Engineer: The target is a putative MarR family transcriptional regulator from Eubacteriales, possibly just one domain of it: MNCTSGFKIALLIKEINSKINYKVTEELKNIGLTVPQITAIKFIAHRKKVTVSELSEEMSVTKATVSGILNRLENMNIIKRIRSNEDKRIVYIVFSDEGLSLAKDIKHIMNNCFENIFSNVSKEDLISIDNHLSSLLKVVEKHL

The starting binder is this nanobody, numbered sequentially along its chain: EVQLVESGGGLVQAGGSLRLSCVASGITSEMKAMAWYRQPPGNERDWVATILTSHRIYADSVKGRFTVSRDNAKNTLYLQMNSLEPEDTATYYCWDIFNHIWGQGTLVTVSS

Folding the sequences together gives this model.
Amino acid sequence: MNCTSGFKIALLIKEINSKINYKVTEELKNIGLTVPQITAIKFIAHRKKVTVSELSEEMSVTKATVSGILNRLENMNIIKRIRSNEDKRIVYIVFSDEGLSLAKDIKHIMNNCFENIFSNVSKEDLISIDNHLSSLLKVVEKHL
Amino acid sequence: EVQLVESGGGLVQAGGSLRLSCVASGITSEMKAMAWYRQPPGNERDWVATILTSHRIYADSVKGRFTVSRDNAKNTLYLQMNSLEPEDTATYYCWDIFNHIWGQGTLVTVSS
């Protein structure tokens, strides 16, 4: 029974995360970004700089497909290509200055999405949820 | 409370131009993230264009013909529509992305 209760908690976390990610992705599609573009932007934001090979692996698509996505993002002035100082055969994909501004706008859209999801939850309930999730995070961290 | 009011719609002949305005009022809106949608008669709303802090994004059907811009001093979003086609006939709505607020719409009719 205790193993079943912990398993239910893990499944709930997974389901909540999946539904939140779906909602955020739909919000970004509503501003005219495609799912492949959103996915690439997320990886670049996380890693700061990446190669085509790394993106191909992360997105589970061919290098040719990644190159097509990146060409569109570059034409939109979201990314740029830079050569490694240490090995000029290596080309990194990074955000342009305008792309960093886009990442900030996306973060704001995501934050507003979360605030809207919880907009009808009382302040007391939000505090309770925050406390219990924070405690849960500490429990998980002890086993890492 | 932010309210959005579109204007500038009307009847125009194919090949013509029209500029739509969307004015934000009420509690101050910075209009940092705004979009235009359109709803053709009897159809769903379709995305037209988005303006963000440093980017403007357009639907393929309007690229090169439509330009979105804003004037923060006037709290106004614009949609410049050139080379209009009968397929552009729709009610046009502005949308404040951060606040999730829609305007009431302005009708554009493009005659052959």

Where do they meet?

Analyst: On a mostly helical surface. The binder's framework and the start of CDR2 meet target N30, I31 and G32. The rest of CDR2 reaches target M76, E98, S101 and D105, while CDR3 lies against target N30, I31, H108, I109 and N112. Nothing here is measured; all structures and outcomes are a model's predictions.

Engineer: Each step mutates the baseline, the best design so far. Does S to K at position 54 make a better binder?

Analyst: No, it is predicted to be no different, so the baseline stays. In CDR2, the serine touches target E98 and hydrogen-bonds to S101. Lysine rests against both without that bond, which suggests the bond is dispensable.

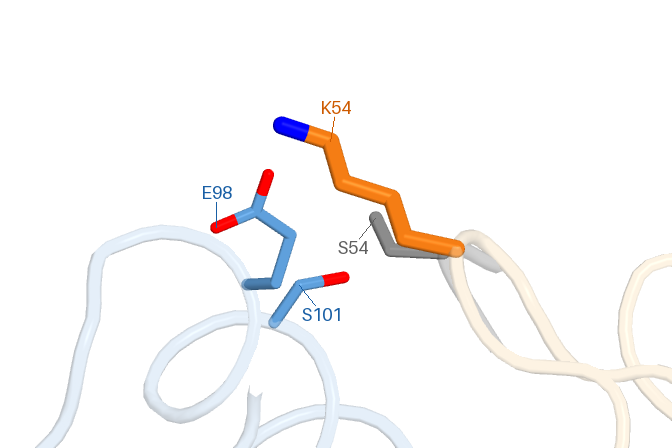
S to K at position 54 beside target E98 and S101, with the old side chain gray, the new one orange and target residues blue. Only one of the repeated predictions is pictured each time, with dashes for its possible hydrogen bonds; only those that persist from model to model count as bonds in the text.

Engineer: How does L to R at position 52 alter recognition of the target?

Analyst: Predicted recognition worsens sharply. This CDR2 leucine only grazes target I31, L102 and D105, yet with arginine the binder cannot be placed reliably. A long, charged side chain may fit poorly in those partly hydrophobic surroundings.

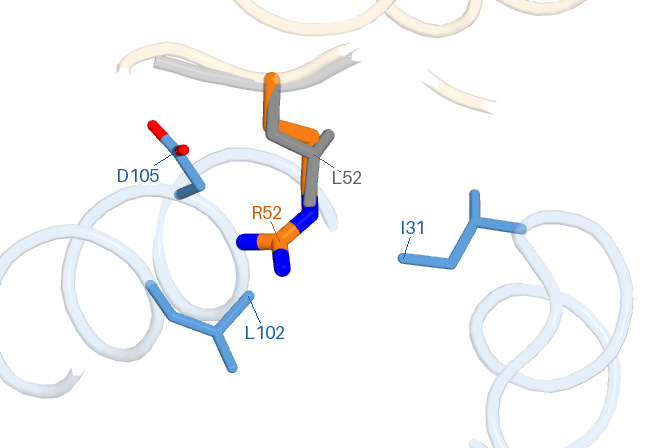
L to R at position 52, laid onto the earlier design's pose, with target I31, L102 and D105.

Engineer: Does T to V at position 50 damage binding?

Analyst: It does; predicted binding suffers badly. The CDR2 threonine lies against target I31 and hydrogen-bonds to its backbone. Valine keeps the contact but cannot make the bond, and binder W47 loses touch with I31 too. Since the two side chains have nearly the same shape, the hydroxyl is probably what matters.

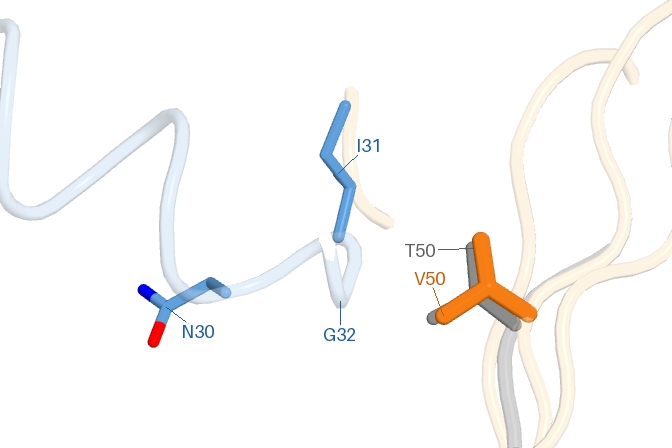
T to V at position 50, with target N30, I31 and G32.

Engineer: Is the variant with H to Y at position 55 stronger or weaker than the baseline?

Analyst: Neither; it is modelled as about on par. The CDR2 histidine hydrogen-bonds to the backbone of target M76 and N77 and touches I78 and E98. Tyrosine drops the N77 bond but adds packing with M76 and L102, while binder I57 trades target M76 for L33. The changes seem to cancel, and histidine stays.

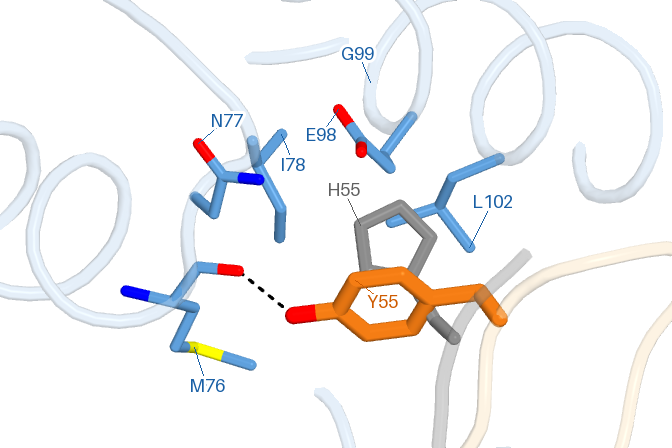
H to Y at position 55, with target M76, N77, I78, E98 and L102.

Engineer: With I to F at position 97, is binding tightened or loosened?

Analyst: Seemingly neither, in the prediction. This CDR3 residue sits against target I31 and I109, and phenylalanine keeps both while reaching N30. Binder A33 gains contact with target I109, and binder Y37 engages target N30 more fully as binder W95 loses it. The ring seems to be accommodated without net benefit, so it is not kept.

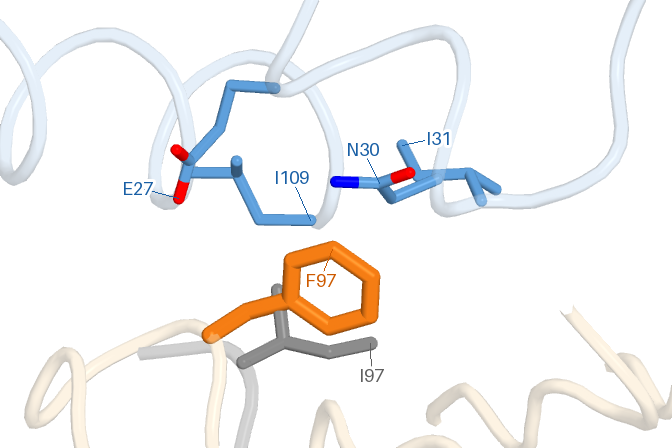
I to F at position 97, with target E27, N30, I31 and I109.

Engineer: Tighter or looser binding after T to R at position 53?

Analyst: Much looser, the model predicts. This CDR2 threonine hydrogen-bonds to target D105 through both backbone and side chain. Arginine might seem a natural partner for aspartate, but it yields no dependable pose. It is probably too long to reproduce that close fit.

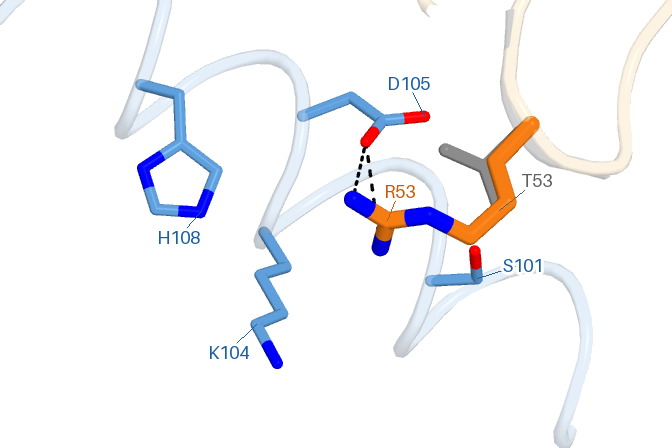
T to R at position 53, with target S101, K104, D105 and H108.

Engineer: Does I to V at position 97 improve the binder?

Analyst: Yes, it is predicted to, and this becomes the baseline. Valine keeps the hydrophobic contacts with target I31 and I109 while being one carbon smaller. The only new feature is binder K63 approaching target R72, an unfavorable pairing of like charges, so the contacts don't explain the gain.

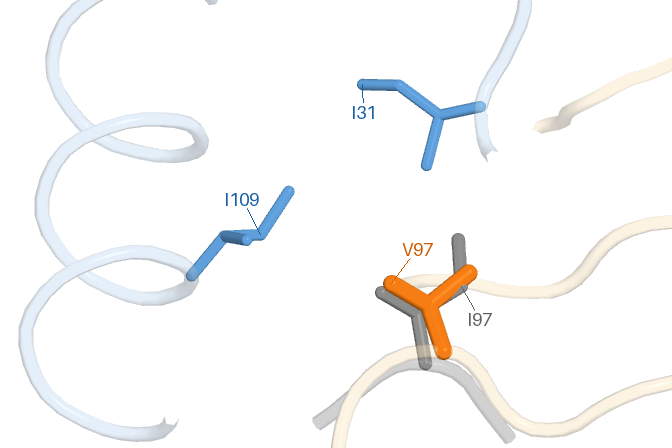
I to V at position 97, with target I31 and I109.

Engineer: What does I to M at position 57 do to recognition?

Analyst: Computed recognition is unchanged. The CDR2 isoleucine leans on target M76, and the more flexible methionine reaches I31 as well. That extra contact brings no evident advantage, so isoleucine stays.

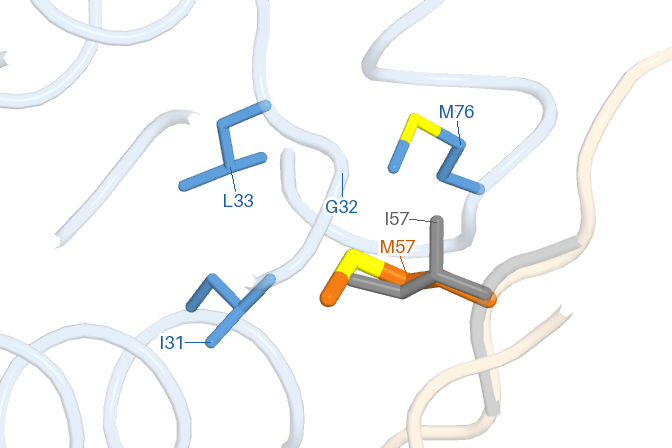
I to M at position 57, with target I31, G32, L33 and M76.

Engineer: Does H to W at position 100 harm binding?

Analyst: It does; binding is expected to suffer. The CDR3 histidine hydrogen-bonds to target E27. Tryptophan keeps a bond there and adds packing against E27 and N116, so lost contacts are not the explanation. A bulky, largely nonpolar ring may simply suit this polar patch poorly.

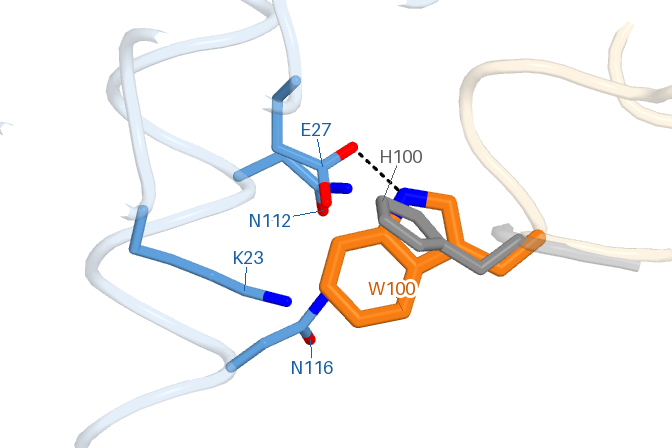
H to W at position 100, with target K23, E27, N112 and N116.

Engineer: Is the binder stronger or weaker with L to K at position 52?

Analyst: Far weaker, by prediction. Leucine's light contact with target I31, L102 and D105 gives way to a complex the model cannot settle on. As with arginine, a long, positive side chain seems unwelcome here, despite the nearby aspartate.

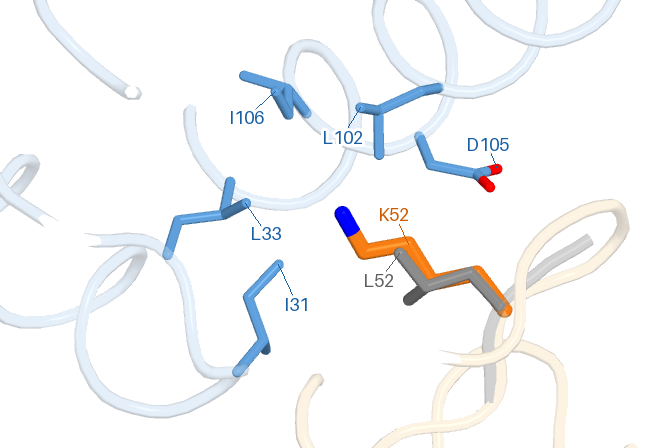
L to K at position 52, laid onto the earlier design's pose, with target I31, L33, L102, D105 and I106.

Engineer: Does T to L at position 53 tighten or loosen binding?

Analyst: It loosens it greatly, by the look of the prediction. Leucine only brushes target D105, and both the backbone and side-chain hydrogen bonds go. Binder H55 also loses its hold on target M76, N77 and I78. New contacts from binder L52 to target D105 and binder F98 to target N112 do not compensate. Together with arginine, this suggests the position needs a small hydrogen-bond donor.

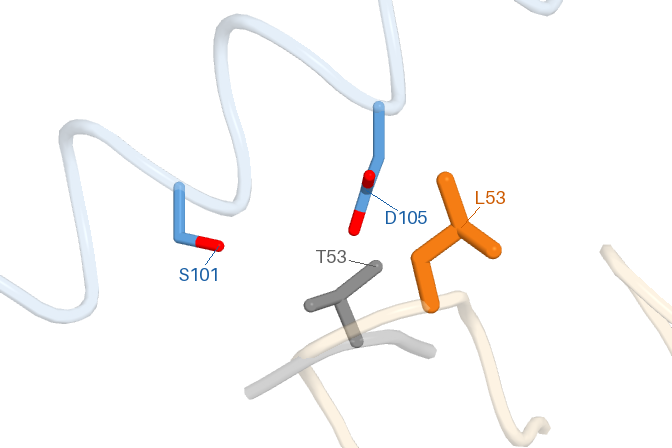
T to L at position 53, with target S101 and D105.

Engineer: Tighter or looser after T to I at position 50?

Analyst: Much looser in the model, with no trustworthy placement of the binder. Like valine, isoleucine lacks the hydroxyl that bonds to the backbone of target I31, and its extra bulk may crowd the spot.

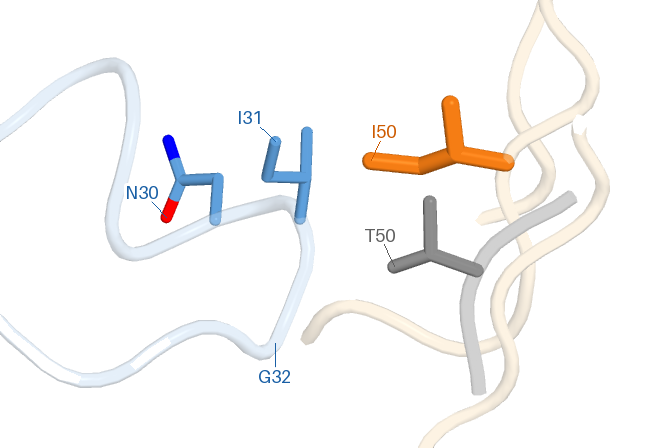
T to I at position 50, with target N30, I31 and G32.

Engineer: Does H to P at position 55 make a better binder?

Analyst: Yes, the prediction says so, and it joins V97 in the baseline. Proline gives up histidine's bonds to the backbone of target M76 and N77 and its contact with I78 and E98, nestling against S101 and L102 instead. Binder S54 switches its hydrogen bond from target S101 to E98, binder L52 settles against target D105, and binder F98 against target N112. Proline restricts the backbone, so it may hold CDR2 in a shape that suits this helix.

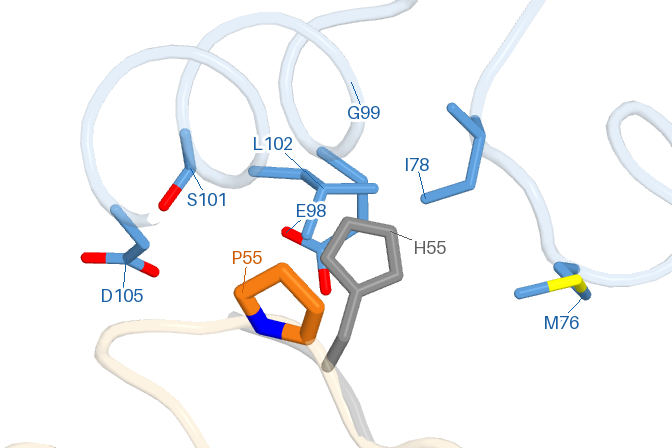
H to P at position 55, with target M76, I78, E98, S101, L102 and D105.

Engineer: How does T to E at position 50 change recognition?

Analyst: Predicted recognition worsens greatly, and no reliable pose emerges. Glutamate is polar, but it is longer than threonine and normally cannot donate a hydrogen bond to the backbone of target I31. That missing donor is what all the replacements here have in common.

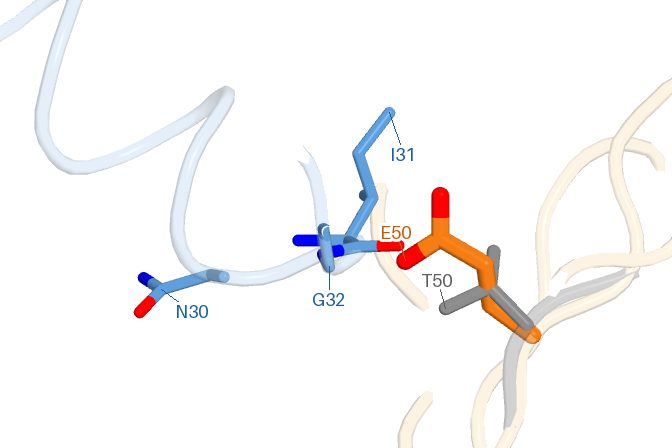
T to E at position 50, laid onto the earlier design's pose, with target N30, I31 and G32.

Engineer: Does F to L at position 98 damage binding?

Analyst: It doesn't; computed binding is stable. In CDR3, leucine covers target H108, I109 and N112 as phenylalanine does, and keeps the bond from its own backbone to N112. An aromatic ring appears unnecessary, though with no gain the baseline keeps it.

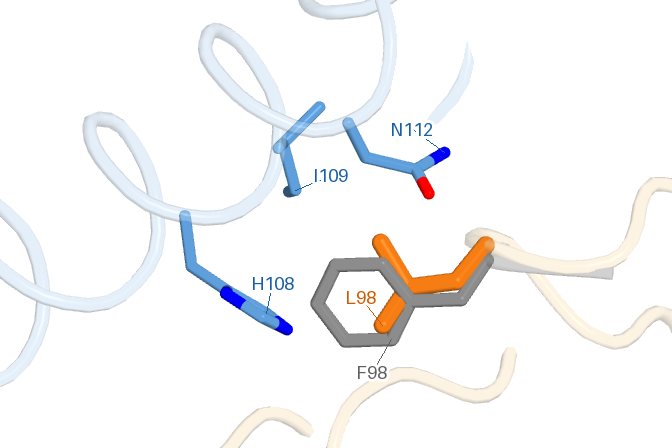
F to L at position 98, with target H108, I109 and N112.

Engineer: Is the variant with H to K at position 100 stronger or weaker?

Analyst: Neither; its predicted strength about matches the baseline, which stands. Lysine replaces the hydrogen bond to target E27 with a salt bridge. That suits the patch better than tryptophan, but the cost of shedding water from the charges may offset their attraction.

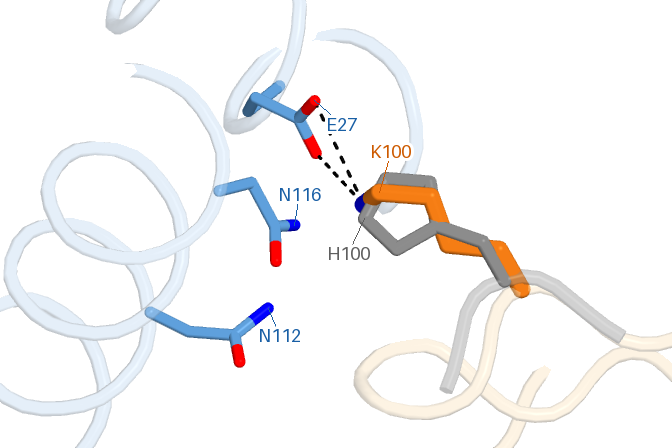
H to K at position 100, with target E27, N112 and N116.

Engineer: With S to D at position 54, is binding tightened or loosened?

Analyst: Seemingly neither, as modelled. Serine now hydrogen-bonds to target E98. Aspartate touches and bonds to S101 instead, and binder P55 loses its contact with that residue. The position appears to tolerate either charge, and serine stays.

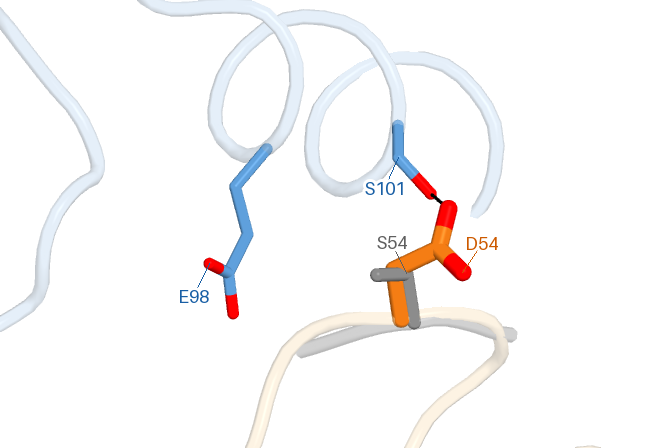
S to D at position 54, with target E98 and S101.

Engineer: Tighter or looser binding after V to M at position 97?

Analyst: Much looser, according to the prediction. Methionine keeps target I31 and reaches N30, but loses I109. The hydrogen bonds around target N30 also rearrange: binder Y37 moves from its backbone to its side chain, and binder T50 bonds to its backbone. Size alone is an unlikely cause, since phenylalanine is tolerated. Valine, isoleucine and phenylalanine all touch target I109, so losing it may be the problem.

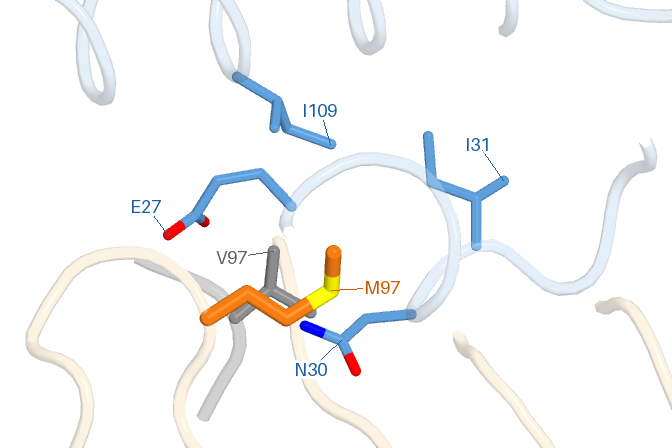
V to M at position 97, with target E27, N30, I31 and I109.

Engineer: Which design comes out best overall?

Analyst: The one carrying I to V at position 97 and H to P at position 55. It is predicted to bind better than the start, with a confidently modelled interface: EVQLVESGGGLVQAGGSLRLSCVASGITSEMKAMAWYRQPPGNERDWVATILTSPRIYADSVKGRFTVSRDNAKNTLYLQMNSLEPEDTATYYCWDVFNHIWGQGTLVTVSS

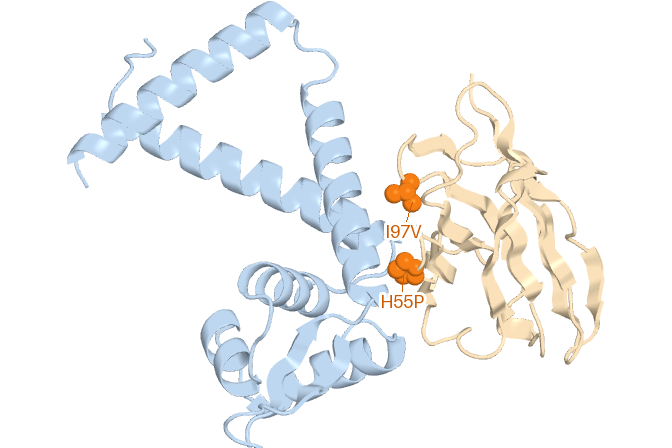
The whole final complex, with the target pale blue, the binder pale orange and the side chains that differ from the start as orange spheres.

Engineer: So what does this target want from a binder?

Analyst: The predictions favor small hydrogen-bond donors in CDR2: T50 for the backbone of target I31, and T53 for target D105. They favor leucine at binder position 52, proline at 55 against target S101 and L102, and a compact hydrophobic residue at 97 spanning target I31 and I109, with valine the best tried.

There is more freedom elsewhere on the binder. Position 98 takes phenylalanine or leucine, 57 takes isoleucine or methionine, 100 takes histidine or lysine facing target E27, and 54 accepts serine or either charge. Binder Y37, W47 and W95 meet target N30 to G32, and binder D60 forms a salt bridge with target R72, but their importance is untested.

The predictions argue against replacing either threonine, against long, positive side chains at 52, and against methionine at 97 or tryptophan at 100. On this surface they favor a close fit over simply adding contacts.